# Editing a minibinder against an ANTAR domain-containing protein

We began with a 93-residue minibinder that laid its third helix along a helical face of its target, an ANTAR domain-containing protein.

Starting design: LQELAEELGELVEEVEETIDSLPPSEKRRGFRRGERKIRRAIRRVERRLEREPEDAEEARRQIILLSIRFRLQLGLNSLNNGAAAFAFFNPNA

Target: MQMNAELQRLRALAAMMANAETTLDVARRTLRECSAALLRTGEATLAEVSEATGLNQGELLDLLSRNHPGREPVWNKPRPGGLS

Predicted complex (target, then binder):
């Protein structure tokens, strides 16, 4: 057995661990963004989304007010620049 | 928007089939090419998500776009796991 081959297998295992962490991050990001989008439709309440997701209502309100820099949330039109 | 979902929904399968058809000596390159294709598709969807929704109907369309991005991101993660598994079982390839 070659030392280089064993190091390569360790690198592959480390990559699989990193991929699992990425999968978690992807799910977390999607959960947060879908929650905000659903709230913007007006079809679900903060309480309903909070219960479904485990995110507290303060966090959900923060997600609704934190869009991309320089963009206004649809529920807060019009909003002068400078609020975050 | 359904047209975009159909186009991009098939992309991951097509990438995986292409890689599966490659000889072992080409698989590392195939995984890298597949990763780039999926990342480009993700960027297309993210550019559409940057548009500010003006009403509830546009917000519903964002949910669809987020679902497409999620599927692509899961496909990318699956591809990267395949690349890692290949490297694990073929350390000298």
């Amino acid at each position: 057995m070659q030392m280089n081959a064993e190091l390569q297998r360790l690198r592959a295992l480390a990559a699989m661990m990193a991929n699992a962490e990425t999968t978690l991050d992807v799910a977390r990001r999607t959960l947060r963004e879908c929650s905000a989008a659903l709230l913007r439709t007006g079809e679900a309440t903060l309480a309903e989304v909070s219960e479904a997701t485990g995110l507290n209502q303060g966090e959900l309100l923060d997600l609704l007010s934190r869009n991309h820099p320089g963009r206004e949330p649809v529920w807060n039109k019009p909003r002068p620049g400078g609020l975050s | 928007l359904q047209e975009l979902a159909e186009e991009l929904g098939e992309l991951v399968e097509e990438v995986e089939e292409t890689i599966d058809s490659l000889p072992p000596s080409e698989k590392r390159r195939g995984f890298r090419r597949g990763e780039r294709k999926i990342r480009r598709a993700i960027r297309r969807v993210e550019r559409r998500l940057e548009r500010e929704p003006e009403d509830a109907e546009e917000a519903r369309r964002q949910i669809i776009l987020l679902s497409i991005r999620f599927r692509l991101q899961l496909g990318l993660n699956s591809l990267n796991n395949g690349a890692a598994a290949f490297a694990f079982f073929n350390p000298n390839a």

Near one end of that helix, binder A56, A59 and R60 gathered around target T41. In the middle, binder I63, L66 and F70 covered the target from V26 to L38, and binder R69 formed a salt bridge with target E33. Farther on, binder N81 hydrogen-bonded to target N19, and binder F88 rested against target R9, A12 and L13.

All structures and effects here were computed, so they are plausible predictions that no measurement has checked.

## Trial 1: N to E at position 81

Changing N to E at position 81 ranked far worse than the start. Asparagine had offered target N19 a neutral amide, which can both donate and accept hydrogen bonds, whereas charged glutamate can only accept. The variant could not be placed reliably, so its contacts were unknown.

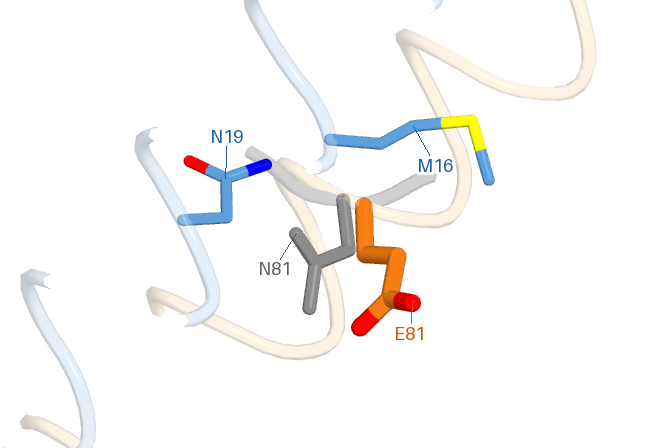
N to E at position 81 near target M16 and N19, with the old side chain gray, the new one orange and target residues blue. These views use one predicted model apiece and draw its polar contacts as dashes; some don't hold up in repeat predictions, and the text doesn't count them.

## Trial 2: Q to R at position 62

Q to R at position 62 was predicted to be helpful, and this design became the running best. The glutamine, on the third helix, had no lasting partner, while arginine leaned on target A37. Its longer side chain probably widened the contact surface.

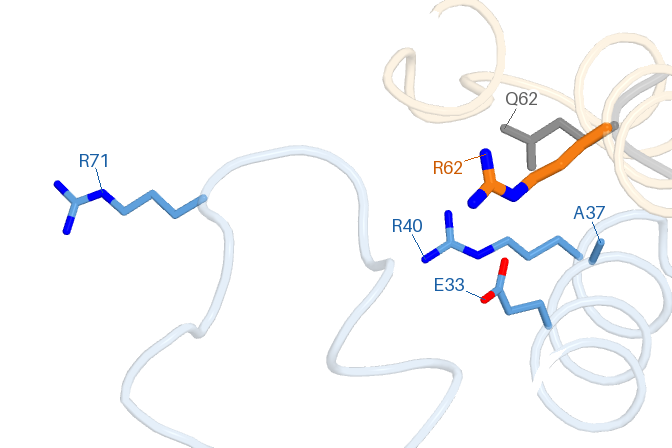
Q to R at position 62, with target E33, A37, R40 and R71.

## Trial 3: N to E at position 81

With binder R62 in place, N to E at position 81 ranked worse than the running best. Glutamate lay against target N19, but the hydrogen bond was gone, suggesting that proximity alone was not enough.

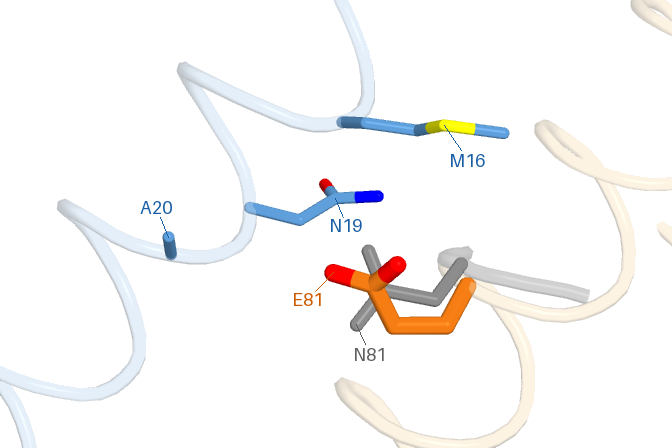
N to E at position 81, with target M16, N19 and A20.

## Trial 4: R to Y at position 69

For R to Y at position 69, the predicted effect was strongly negative. Arginine had paired with target E33 despite the nearby positive charge of target R29. Tyrosine only grazed target V26, R29 and T30. Binder R62 switched from target A37 to E33, and binder E46 lost its salt bridge to target R29. The substitute bridge apparently could not cover these losses.

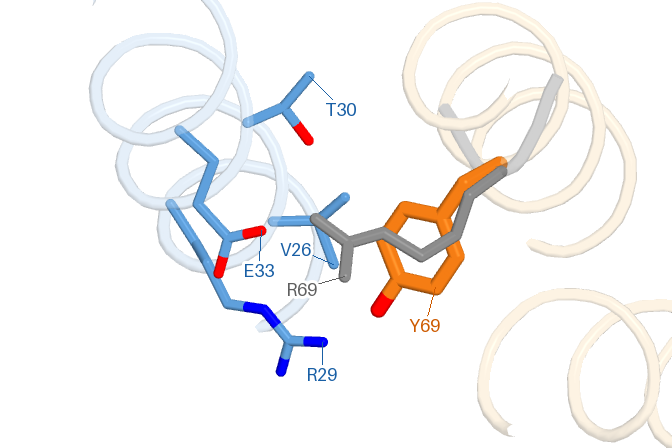
R to Y at position 69, with target V26, R29, T30 and E33.

## Trial 5: R to Q at position 28

R to Q at position 28 was predicted to be harmless but brought no gain, so it was not kept. At this site on the binder's second helix, neither side chain held a stable contact with the target.

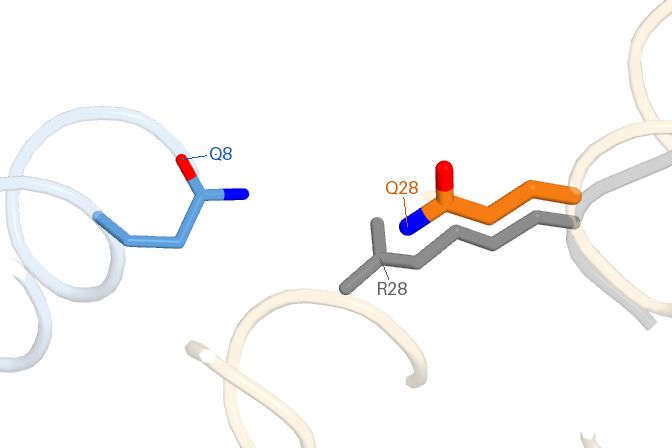
R to Q at position 28, with target Q8.

## Trial 6: L to F at position 66

L to F at position 66 was expected to hurt. Both side chains sat against target E33 and C34, but with phenylalanine, binder A59 lost target T41 and binder R62 lost target A37. The bulkier ring may have nudged that stretch of helix away.

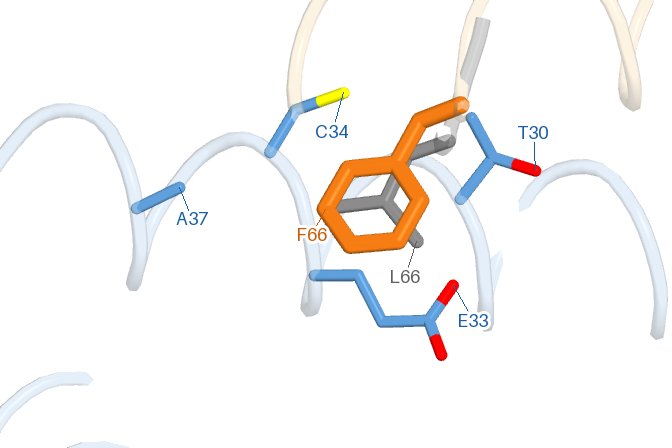
L to F at position 66, with target T30, E33, C34 and A37.

## Trial 7: E to Y at position 52

The loop edit E to Y at position 52 ranked worse. Glutamate had brushed target N67, and tyrosine found no regular partner. Binder E54 gained a salt bridge to target R40, but binder A56 and R62 came off target T41 and A37, respectively. A shift in the loop may have unsettled the adjoining helix.

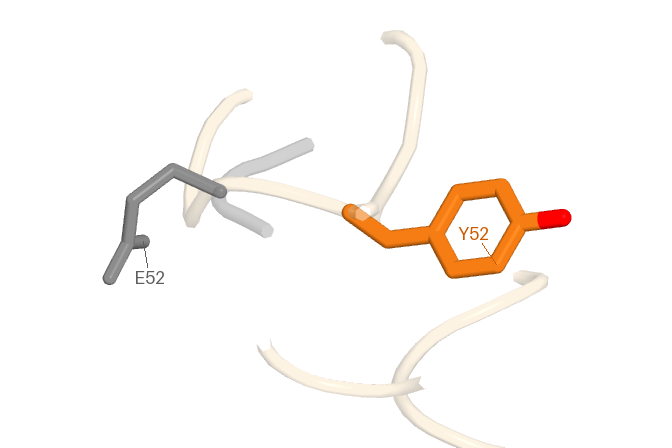
E to Y at position 52, with the old binder overlaid on the new pose and no target residue near enough to draw.

## Trial 8: L to M at position 66 and F to Q at position 88

Together, L to M at position 66 and F to Q at position 88 were predicted to be very harmful. No dependable arrangement of the complex emerged. One edit put a more flexible chain where leucine had met target E33 and C34, and the other put a polar amide in place of the ring on target R9, A12 and L13. Their effects could not be separated.

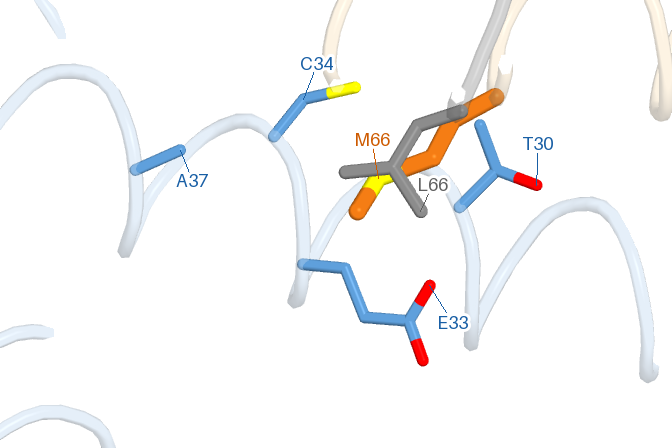
L to M at position 66, with target T30, E33, C34 and A37.

## Trial 9: R to K at position 60

R to K at position 60 left the ranking about the same, and arginine stayed. Lysine preserved both the contact with target T41 and the salt bridge to target E43, so either long, positive side chain seemed to serve.

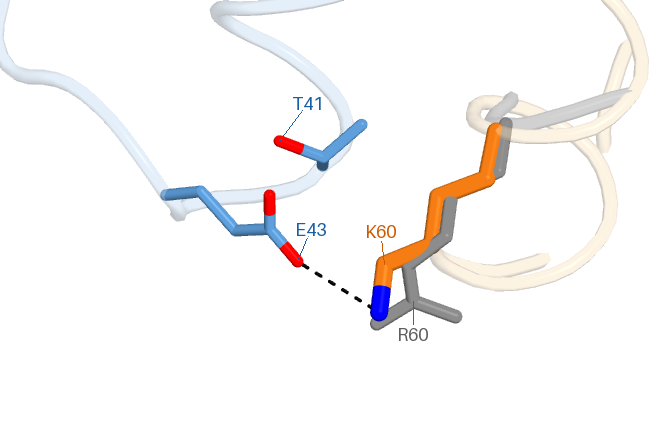
R to K at position 60, with target T41 and E43.

## Trial 10: R to Y at position 28

The predicted effect of R to Y at position 28 was negative. Neither residue engaged the target consistently, so the contacts did not explain it. Since glutamine had been tolerated, losing the charge was an unlikely cause by itself.

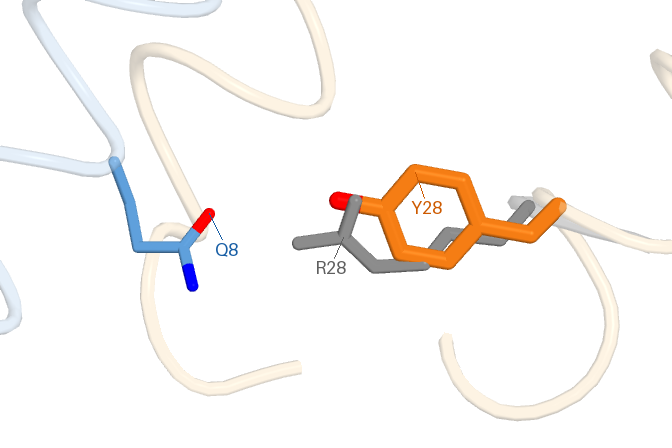
R to Y at position 28, with target Q8.

## Trial 11: F to M at position 88

F to M at position 88 ranked far worse. Phenylalanine had covered target R9, A12 and L13, and without it the binder's placement became uncertain. Methionine is also hydrophobic, which suggested that this patch favored the broad, rigid shape of the ring.

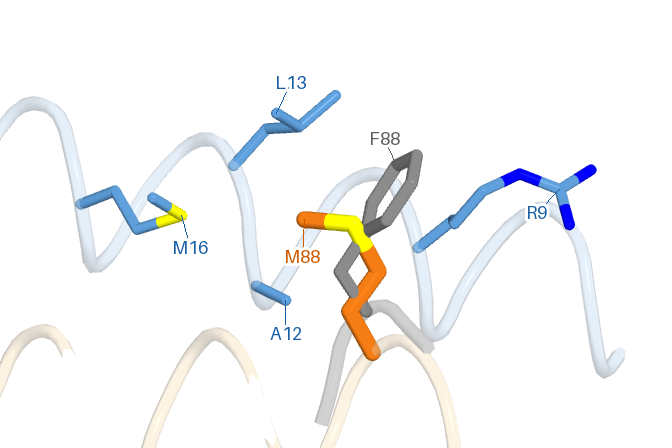
F to M at position 88, with target R9, A12, L13 and M16.

## Trial 12: L to M at position 66 and R to L at position 69

Combining L to M at position 66 with R to L at position 69 was expected to hurt badly. Both original residues had met target E33, and the variant had no trustworthy placement. Leucine cannot form arginine's salt bridge, a plausible cost, although the methionine may also have contributed.

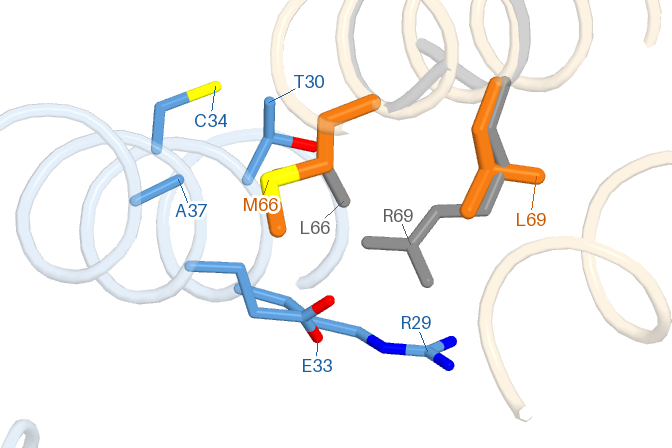
L to M at position 66 and R to L at position 69, overlaid on the earlier design's pose, with target R29, T30, E33, C34 and A37.

## Trial 13: A to Q at position 59 and A to V at position 87

A to Q at position 59 with A to V at position 87 ranked better, and both joined R62 in the running best. At 59, alanine had touched target R40 and T41, while glutamine kept only R40. At 87, alanine had skimmed target Q8 and A12, and the larger valine settled against them. Binder R62 also gained a salt bridge to target E33. Fuller packing and charge pairing may have helped, but neither edit was tested alone.

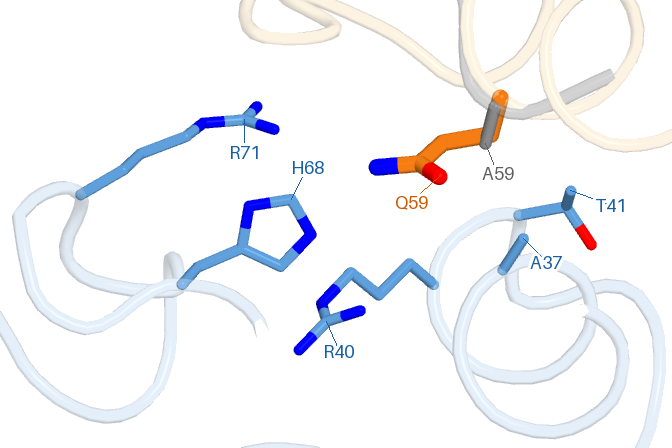
A to Q at position 59, with target A37, R40, T41, H68 and R71.

## Trial 14: N to Q at position 77

N to Q at position 77 had a positive predicted effect and was carried into the running best. Asparagine had hydrogen-bonded to target T23, whereas glutamine, longer by a methylene group, rested on target T22. The new fit apparently outweighed the lost bond.

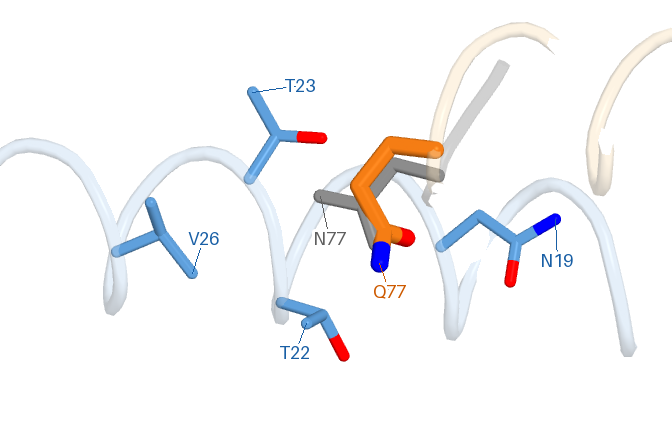
N to Q at position 77, with target N19, T22, T23 and V26.

## Trial 15: E to D at position 54

E to D at position 54 was predicted to be neutral and was not adopted. It shortened a loop side chain while keeping its charge, and neither version had a persistent target partner.

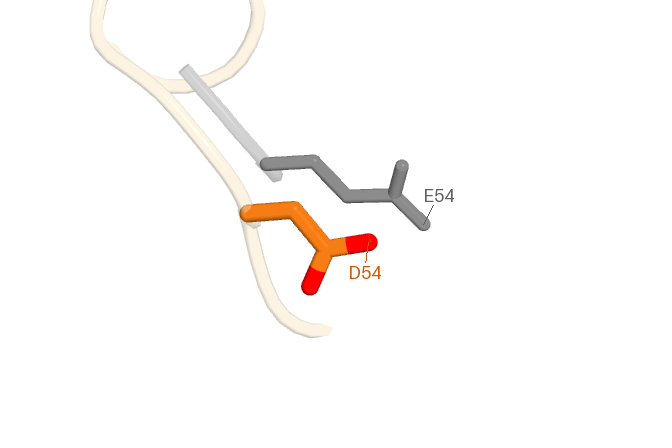
E to D at position 54, with no target residue near enough to draw.

## Trial 16: E to A at position 57 and S to M at position 67

E to A at position 57 and S to M at position 67 together ranked about level with the running best, which stayed unchanged. Although both sites lay on the binder's third helix, neither held on to the target before or after.

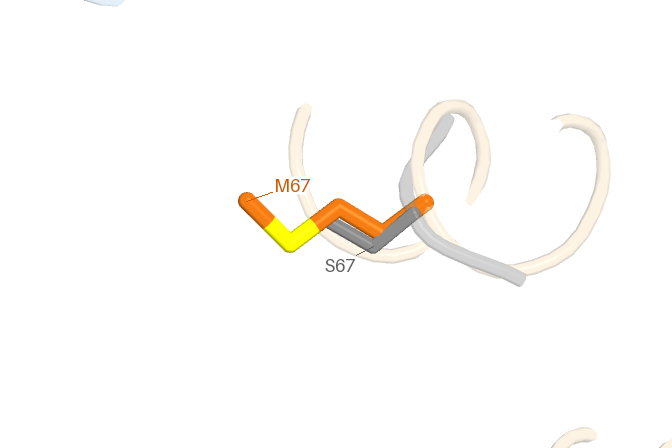
S to M at position 67, with no target residue within drawing range.

## Trial 17: R to W at position 69 and F to H at position 88

Pairing R to W at position 69 with F to H at position 88 was predicted to be very harmful. Tryptophan reached target V26 but gave up the salt bridge to target E33. Histidine stayed on target R9 and L13 and added a backbone hydrogen bond with R9. Binder V87 lost target Q8, while binder L49, R62 and L66 picked up target W75. The lost charge, the more polar ring at 88, or both may have outweighed the additions.

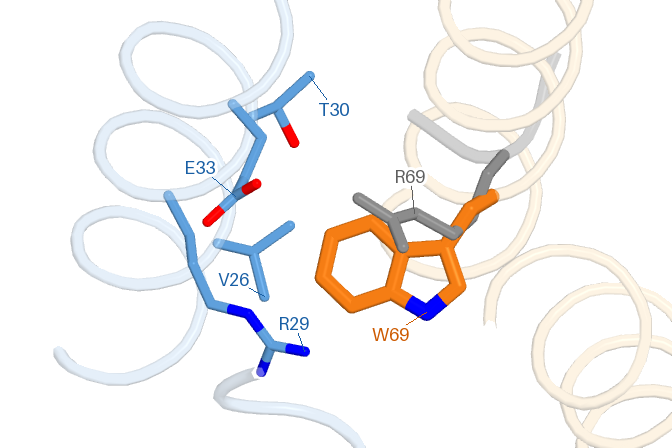
R to W at position 69, with target V26, R29, T30 and E33.

## Trial 18: N to E at position 81

On the running best that now carried Q77, N to E at position 81 ranked far worse. The hydrogen bond to target N19 gave way to glancing contacts with target M16 and N19. Binder Q77 moved against N19, apparently without making up for the bond.

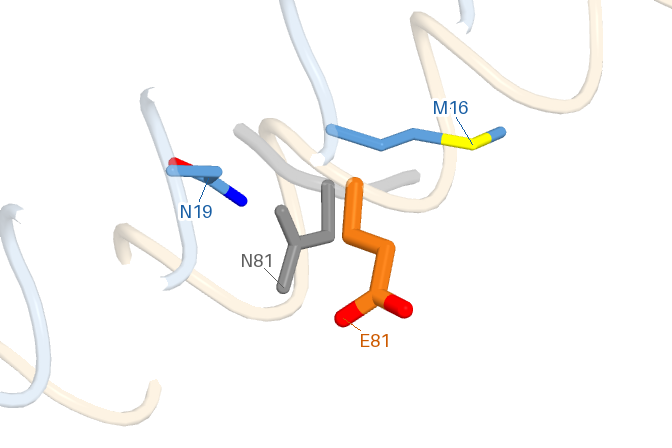
N to E at position 81, with target M16 and N19.

## Trial 19: L to T at position 74 and N to E at position 81

L to T at position 74 plus N to E at position 81 was expected to hurt. Threonine lost leucine's faint contact with target T23, and glutamate lay on target M16 instead of bonding to N19. Binder N80 gained a backbone hydrogen bond with target N19, which may have softened the penalty compared with the previous trial.

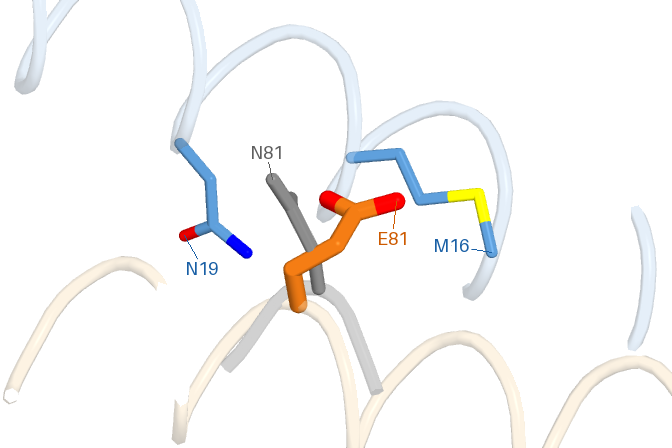
N to E at position 81, with target M16 and N19.

## The final design

The overall best came from trial 14 and ranked far better than the start, with a confidently predicted interface. It carried Q to R at position 62, A to Q at position 59, A to V at position 87 and N to Q at position 77.

Final design: LQELAEELGELVEEVEETIDSLPPSEKRRGFRRGERKIRRAIRRVERRLEREPEDAEEQRRRIILLSIRFRLQLGLQSLNNGAAAFVFFNPNA

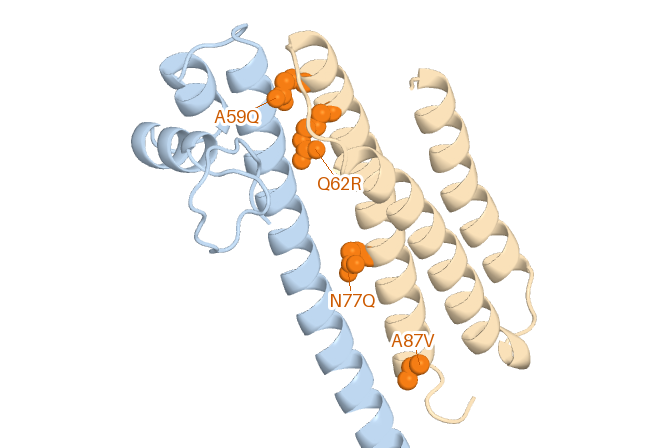
The whole final complex, with the target pale blue, the binder pale orange and side chains that differ from the start as orange spheres.

## What this target wants from a binder

The predictions favored a long helix with hydrophobic side chains at its center: binder I63 on target A37 and L38, L66 on target E33 and C34, and F70 on target V26, A27 and T30. Of these, only 66 was edited, and leucine outranked phenylalanine. Alongside, they favored positive side chains facing the target's acids, with arginines at binder 62 and 69 for E33, and arginine or lysine at 60 for E43.

Farther along, they favored neutral amides, with binder Q77 on target T22 and binder N81 bonded to target N19, followed by phenylalanine at 88 against target R9 and L13. Binder Q59 and V87 were favored as a pair.

The predictions argued against glutamate at binder 81, replacing F88, trading R69 for an uncharged side chain, and tyrosine at 28 or 52. Edits confined to positions that reached the target neither before nor after brought no predicted gain.